Researcher: Which surface does this antibody Fv cover on its target, a DUF995 domain-containing protein from Roseobacteraceae?

The target sequence is MQILNTVKWAAVAALMAGPILAQDQVWPDRDSDTLLSQSDLQDRLTGRTLVFFDGGTSAYKRDGTYQWTYAGGGDWHGMWRTMEGSVVCVDFITEVTRCDRIVESSDRLVVLTADGQRFPVKTTE

The starting design is VH: EVQLVESGGGLVQPGKSLKLSCEASGFTFILYDMHWVRQAPGRGLESVAYISMFGSLIKYADAVKGRFTVSRDNAKNLLFLQMNILKSEDTAMYYCARGIWYNAYWGQGTMVTVSS VL: DIQMTQSPSSLPASLGDRVTINCQASQDIDIAVNWYQQKPGKAPKLLIYYADILQDGVPSRFSGSGSGRDSSFTISSLESEDIGSYYCQQSLEKLFTFGPGTKLEIK

This is the structural model for those sequences.
């Protein structure tokens, strides 16, 4: 569990380390995207599973746990939390943190990654 | 900036082995699936190997099963392809590619030539 | 494994032409099809993903469509820099598989 705390501190340190602030993260937004408030994002994800077109899934459980599952087997566990700016972060059990922005576009959720990619959600269950 | 740099290609005789490396930078490597894709001269793209972000799921093309092994060192941001029992039909440019759902980022490739 | 076919294999065209390349999967892949451009001596470049989503920075003259087993890729008005090879790819299942390619040439 000490490594998990180290990942949290590393993420916070990155946010506070220099002239580049966390809100300066460039997301691959488009004009048609609608950002969700932190509370709306929380409500849209809690107890839900996002299903992607390859059959992979992101489960945001009510107890605050997160599970990613590949269609072909294999899964990853962590703890999820929402942030302002329509952002969700997962602190994985492997001590790595991943944050994505989730937006609504054309009546569909779309996952935006920090490195510039867009992953449309097929269904929400 | 996402960068993928392959190395380890060269001229090798049939039946011999070669190990390719791909060095990743500009992203959190452990969070991404990685792929090896090859292209024989004048031919199309062929996926060779796939490895999931923590290495729990691995897939190979039928043509290389039993001869090639993909692996990753997440602490060093390295992807590897161990190629054993090389054949002339393994002659190709070998690309390292990143992607869970599609391949948005590619290296420039490393050439492997298998010839007597 | 999911196999991909592509037609035509070679496509001579004139500047300004509307160009269409077709791709067919051996089974239903829904919209899990992606399109790549490759110029001689270069790595492939993603143009279209999930059938019709344009990669950032790709000109709007490129488009895609399709679902199920059949998909297509279109250049609305061919420009000289569009010369190269084009590949479809299924990304429903790992290992991803590519179509055999279409070589686009100015006639």
């Amino acid at each position: 569990m000490q490594i998990l705390n180290t990942v949290k501190w590393a993420a916070v340190a990155a946010l506070m380390a220099g002239p580049i602030l966390a809100q300066d993260q460039v997301w691959p937004d488009r004009d048609s995207d609608t950002l969700l408030s932190q509370s709306d994002l929380q409500d849209r994800l809690t107890g839900r599973t996002l299903v992607f077109f390859d059959g992979g899934t992101s489960a945001y459980k009510r107890d605050g746990t997160y599970q990613w599952t590949y269609a072909g087997g294999g899964d990853w566990h962590g703890m999820w939390r929402t942030m302002e700016g329509s952002v969700v972060c997962v602190d994985f059990i492997t001590e790595v943190t991943r944050c994505d922005r989730i937006v609504e576009s054309s009546d569909r959720l779309v996952v935006l990654t920090a490195d510039g990619q867009r992953f449309p959600v097929k269904t929400t269950e | 900036e996402v960068q993928l740099v392959e190395s380890g290609g060269g001229l090798v005789q049939p039946g011999k082995s070669l190990k390719l490396s791909c060095e990743a930078s500009g992203f959190t490597f452990i969070l991404y699936d990685m792929h090896w894709v090859r292209q024989a001269p004048g031919r199309g793209l062929e996926s060779v190997a796939y490895i999931s972000m923590f290495g729990s799921l691995i897939k190979y093309a039928d043509a290389v099963k039993g001869r090639f092994t993909v692996s990753r060192d997440n602490a060093k941001n390295l992807l590897f392809l161990q190629m054993n029992i090389l054949k002339s039909e393994d002659t190709a440019m070998y690309y390292c590619a990143r992607g869970i759902w599609y391949n948005a980022y590619w290296g420039q490739g490393t050439m492997v030539t298998v010839s007597s | 494994d999911i196999q991909m076919t592509q037609s035509p294999s070679s496509l001579p065209a004139s500047l300004g032409d509307r160009v269409t390349i077709n791709c067919q999967a051996s089974q239903d892949i829904d919209i899990a099809v992606n399109w790549y451009q490759q110029k001689p001596g270069k790595a492939p470049k993603l143009l279209i993903y999930y059938a019709d989503i344009l990669q950032d920075g790709v000109p709007s003259r490129f488009s895609g469509s399709g679902s199920g087993r059949d998909s297509s890729f279109t250049i609305s008005s061919l420009e000289s820099e569009d010369i190269g090879s084009y590949y479809c790819q299924q990304s429903l299942e790992k290992l991803f598989t590519f179509g055999p390619g279409t070589k686009l040439e100015i006639k």

Modeller: It covers a face of strands and adjoining loops, rich in aromatics such as F53, W68, Y70, W76 and F119, with charges at D54, D115 and K122. Target residues carry no prefix, H: and L: mark the antibody's heavy and light chains, and numbering is sequential along each chain. Every structure and binding effect here, however believable, is only a prediction.

Researcher: Each trial changes the incumbent, the best design so far. What does L:I31S do in CDR-L1?

Modeller: It ranks far lower. Isoleucine rests against F53, and with serine the complex has no reliable placement. A small polar side chain probably covers that ring poorly.

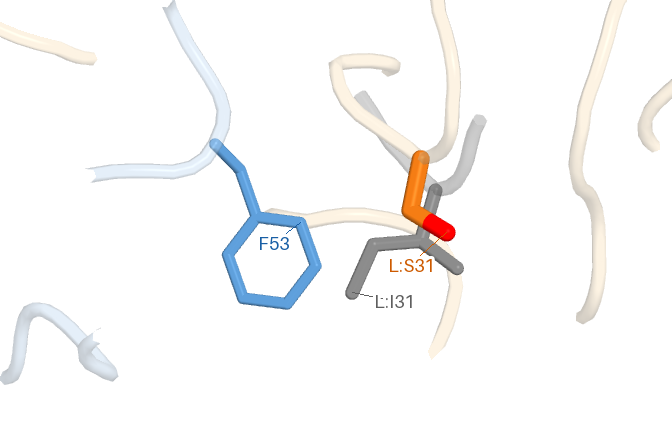
L:I31S beside F53, with the old side chain gray, the new one orange and target residues blue. The close-ups each come from a single predicted structure, whose polar contacts are dashed; the text goes by what most predictions agree on, which may be fewer bonds.

Researcher: And its neighbour, L:D30P?

Modeller: This also ranks much lower. The aspartate packs on F53 and forms a salt bridge with K122. Proline removes the charge and constrains the backbone; either could matter, but the resulting model is too uncertain to tell.

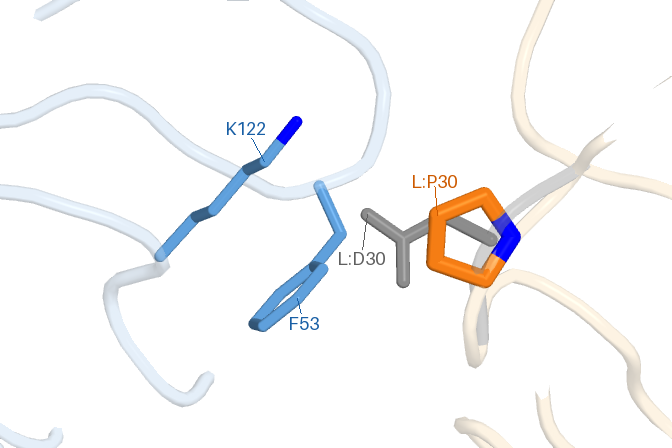
L:D30P with F53 and K122.

Researcher: How about H:L31Y in CDR-H1 with H:S52A in CDR-H2?

Modeller: The pair ranks far below the incumbent, with no trustworthy binding arrangement. H:L31 sits against F92, V96 and R98, and H:S52 against Y70. Tyrosine may be too bulky, or the serine hydroxyl may be missed; the effects cannot be separated.

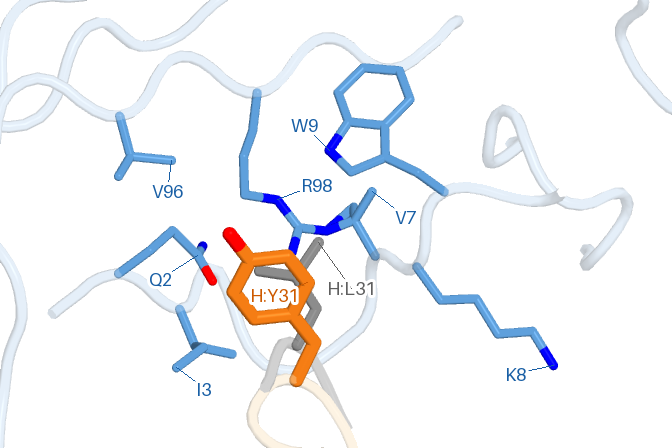
H:L31Y with V96, R98 and target N-terminal residues including W9.

Researcher: What about H:F54Y in CDR-H2 with H:I100V in CDR-H3?

Modeller: They rank lower. H:F54 lies on W76 and T94, while H:I100 only grazes D54 and W68. One change adds a hydroxyl and the other removes a carbon, but without a dependable model neither can be singled out.

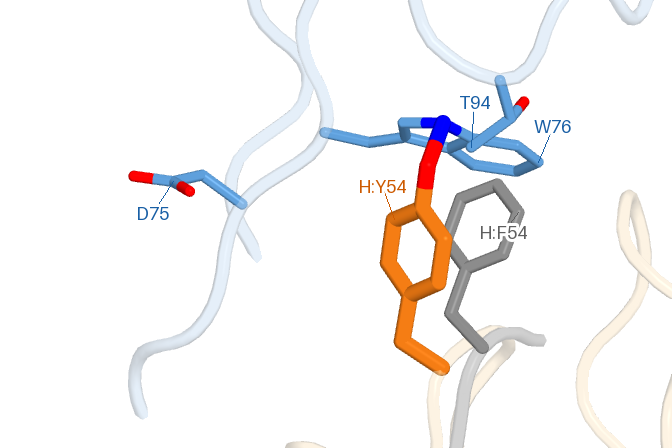
H:F54Y near D75, W76 and T94.

Researcher: What happens with H:D33L in CDR-H1?

Modeller: The design ranks far lower, and its position on the target becomes uncertain. Aspartate both packs against Y70 and hydrogen-bonds to it. Leucine's side chain cannot make that bond, which suggests Y70 needs a polar partner here.

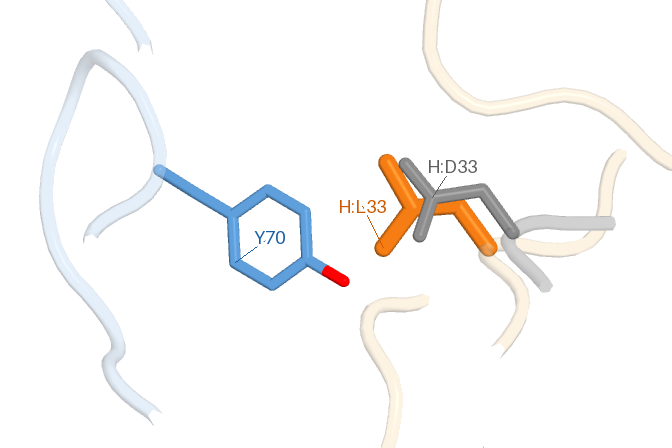
H:D33L next to Y70.

Researcher: And H:W101R in CDR-H3 with L:L92K in CDR-L3?

Modeller: Together they rank higher and become the incumbent. Tryptophan packs on F52, D54, W68 and F119 and hydrogen-bonds to D54. Arginine gives up W68 but keeps the others and forms a salt bridge with D54. Either residue at L:92 only brushes F53 and D54. The salt bridge is a plausible explanation, though neither change is tested alone.

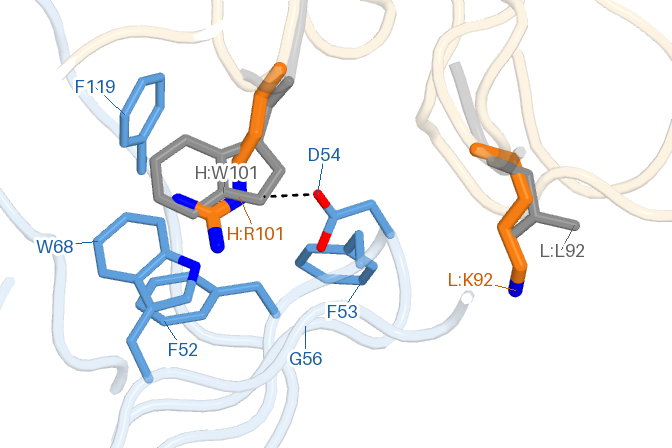
H:W101R and L:L92K among F52, F53, D54, W68 and F119.

Researcher: What does H:I100L do on that background?

Modeller: It ranks higher and is kept. Isoleucine packs on W68, whereas leucine also reaches Y70 and F119. Branching farther from the backbone seems to suit these rings better, even though H:Y102 loses a hydrogen bond to Q117.

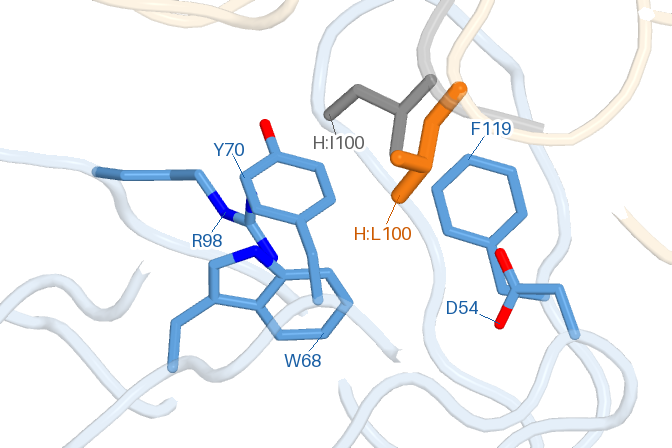
H:I100L with W68, Y70 and F119.

Researcher: How does H:Y102A fare, in the same loop?

Modeller: Alanine ranks higher and carries forward. Tyrosine packs on Q117 and F119 and hydrogen-bonds to the R118 backbone, while alanine scarcely meets Q117. The framework residue L:Y49 now takes over that backbone bond and packs on Q117, so removing the ring may make room for it. However, H:Y32 and H:M53 lose hydrogen bonds to D115 and Y70, so contacts explain the gain only partly.

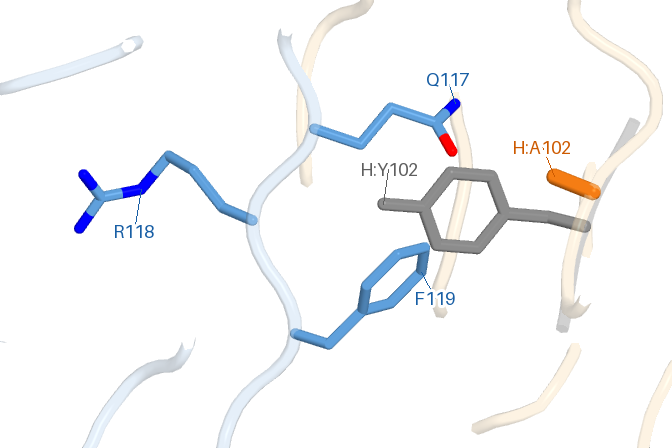
H:Y102A beside Q117, R118 and F119.

Researcher: And H:A102I at that same position?

Modeller: Isoleucine ranks higher still, giving a new incumbent. It restores packing on Q117 and F119, while L:Y49 gains a hydrogen bond to Q117 and H:M53 recovers its backbone bond to Y70. L:K92 loses a bond to the F53 backbone. A medium hydrophobic side chain seems to fill this space without crowding its neighbours.

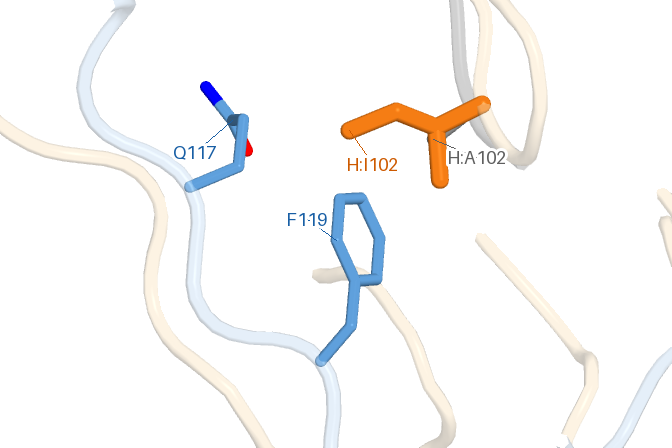
H:A102I with Q117 and F119.

Researcher: What comes of H:L100Y?

Modeller: It ranks about the same, so leucine stays. Tyrosine trades W68 and Y70 for packing on R98, T113 and F119, with a hydrogen bond to R98. Meanwhile H:M53 loses its hold on Y70. The gains and losses appear to cancel.

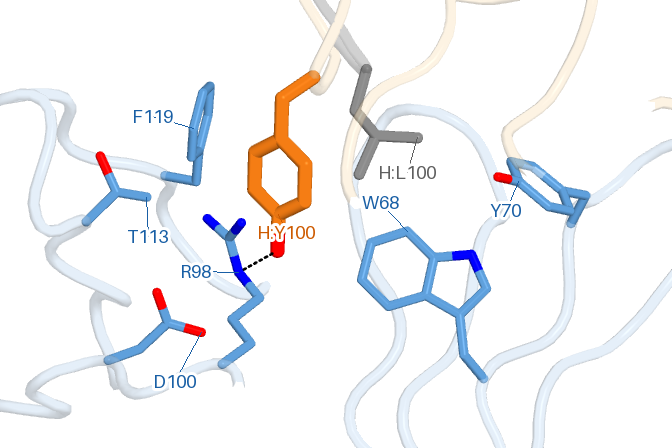
H:L100Y among W68, Y70, R98, T113 and F119.

Researcher: How about L:I31N with L:K94L, in CDR-L1 and CDR-L3?

Modeller: That combination ranks lower. Asparagine still packs on F53, but leucine loses the lysine's faint contact with D54, and both H:M53's backbone bond and H:L100's packing with Y70 disappear. A polar residue at L:31 may again be unsuitable, although the lost positive charge could contribute.

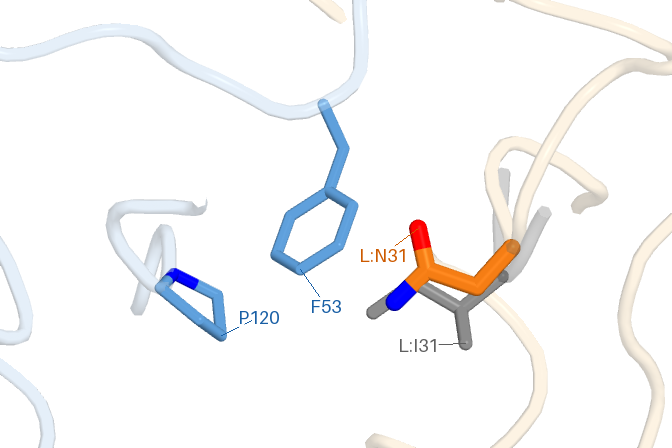
L:I31N near F53 and P120.

Researcher: And H:M53L in CDR-H2 with L:Y49E in the framework?

Modeller: The incumbent stands, as these rank lower. Leucine keeps methionine's contact with W76 but loses the packing and backbone bond with Y70. Glutamate still bonds to the R118 backbone and packs on R118, but gives up tyrosine's bond to Q117 and its packing on Q117 and F119. Either set of losses could be responsible.

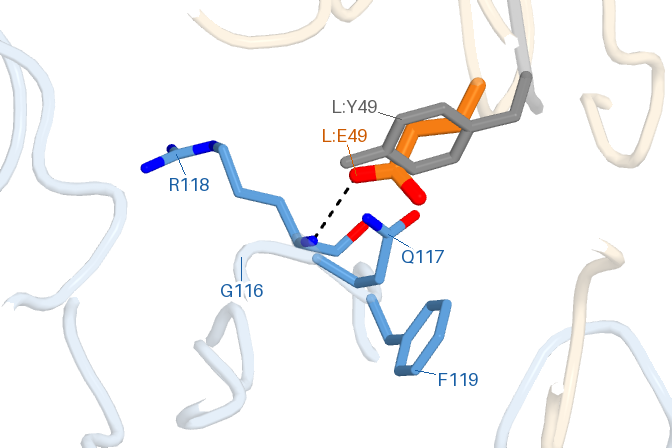
L:Y49E with G116, Q117, R118 and F119.

Researcher: What about H:L100Q with H:I102V?

Modeller: They rank roughly level with the incumbent and are not kept. Glutamine retains W68 but not Y70, and the shorter valine retains F119 but not Q117. New hydrogen bonds from H:Y105 and L:K92 to the backbones of D115 and F53 may compensate.

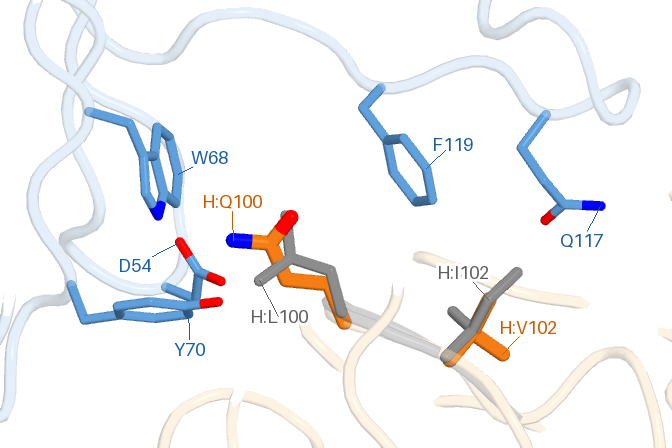
H:L100Q and H:I102V with W68, Y70, Q117 and F119.

Researcher: And H:R98N, at the base of CDR-H3?

Modeller: The ranking is essentially unchanged, so arginine remains. Its salt bridge with D115 goes, and asparagine makes no lasting target contact. H:Y32 and H:Y105 gain hydrogen bonds to D115 and its backbone, respectively, perhaps making up the difference.

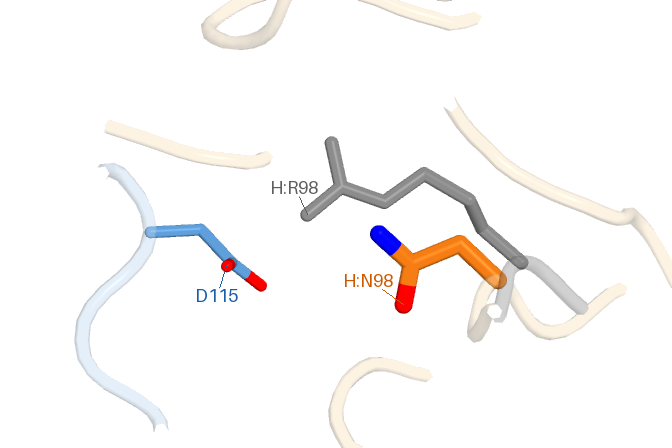
H:R98N near D115.

Researcher: Which design is best overall?

Modeller: The one carrying H:I100L, H:W101R, H:Y102I and L:L92K. It ranks far higher than the start, with a confidently predicted interface.

Its sequence is VH: EVQLVESGGGLVQPGKSLKLSCEASGFTFILYDMHWVRQAPGRGLESVAYISMFGSLIKYADAVKGRFTVSRDNAKNLLFLQMNILKSEDTAMYYCARGLRINAYWGQGTMVTVSS VL: DIQMTQSPSSLPASLGDRVTINCQASQDIDIAVNWYQQKPGKAPKLLIYYADILQDGVPSRFSGSGSGRDSSFTISSLESEDIGSYYCQQSKEKLFTFGPGTKLEIK

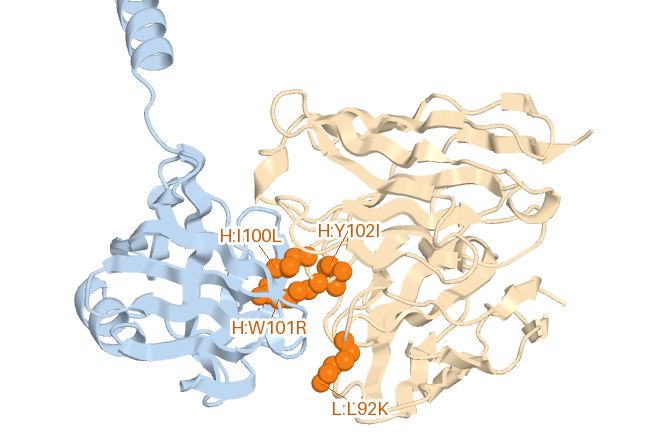
The final complex, with the target pale blue, the binder pale orange and side chains that differ from the start as orange spheres.

Researcher: So what does this target want from a binder?

Modeller: The predictions favor hydrophobic cover for its aromatic rings, with polar partners at particular spots. In CDR-H3, that means leucine at H:100 against W68 and Y70, arginine at H:101 facing D54, and isoleucine at H:102 against Q117 and F119. The evidence for arginine is shared with L:K92, which ends up near the like charge of K122. H:100 tolerates some alternatives, and the H:R98 salt bridge appears replaceable.

Around that loop, the predictions favor keeping H:D33 bonded to Y70, L:I31 on F53 and L:D30 beside K122. Paired changes suggest, less firmly, retaining hydrophobic H:L31, H:M53 and H:F54 around W76 and aromatic L:Y49 on Q117 and F119. They argue against serine at L:31, proline at L:30, leucine at H:33 and bulky tyrosine at H:102.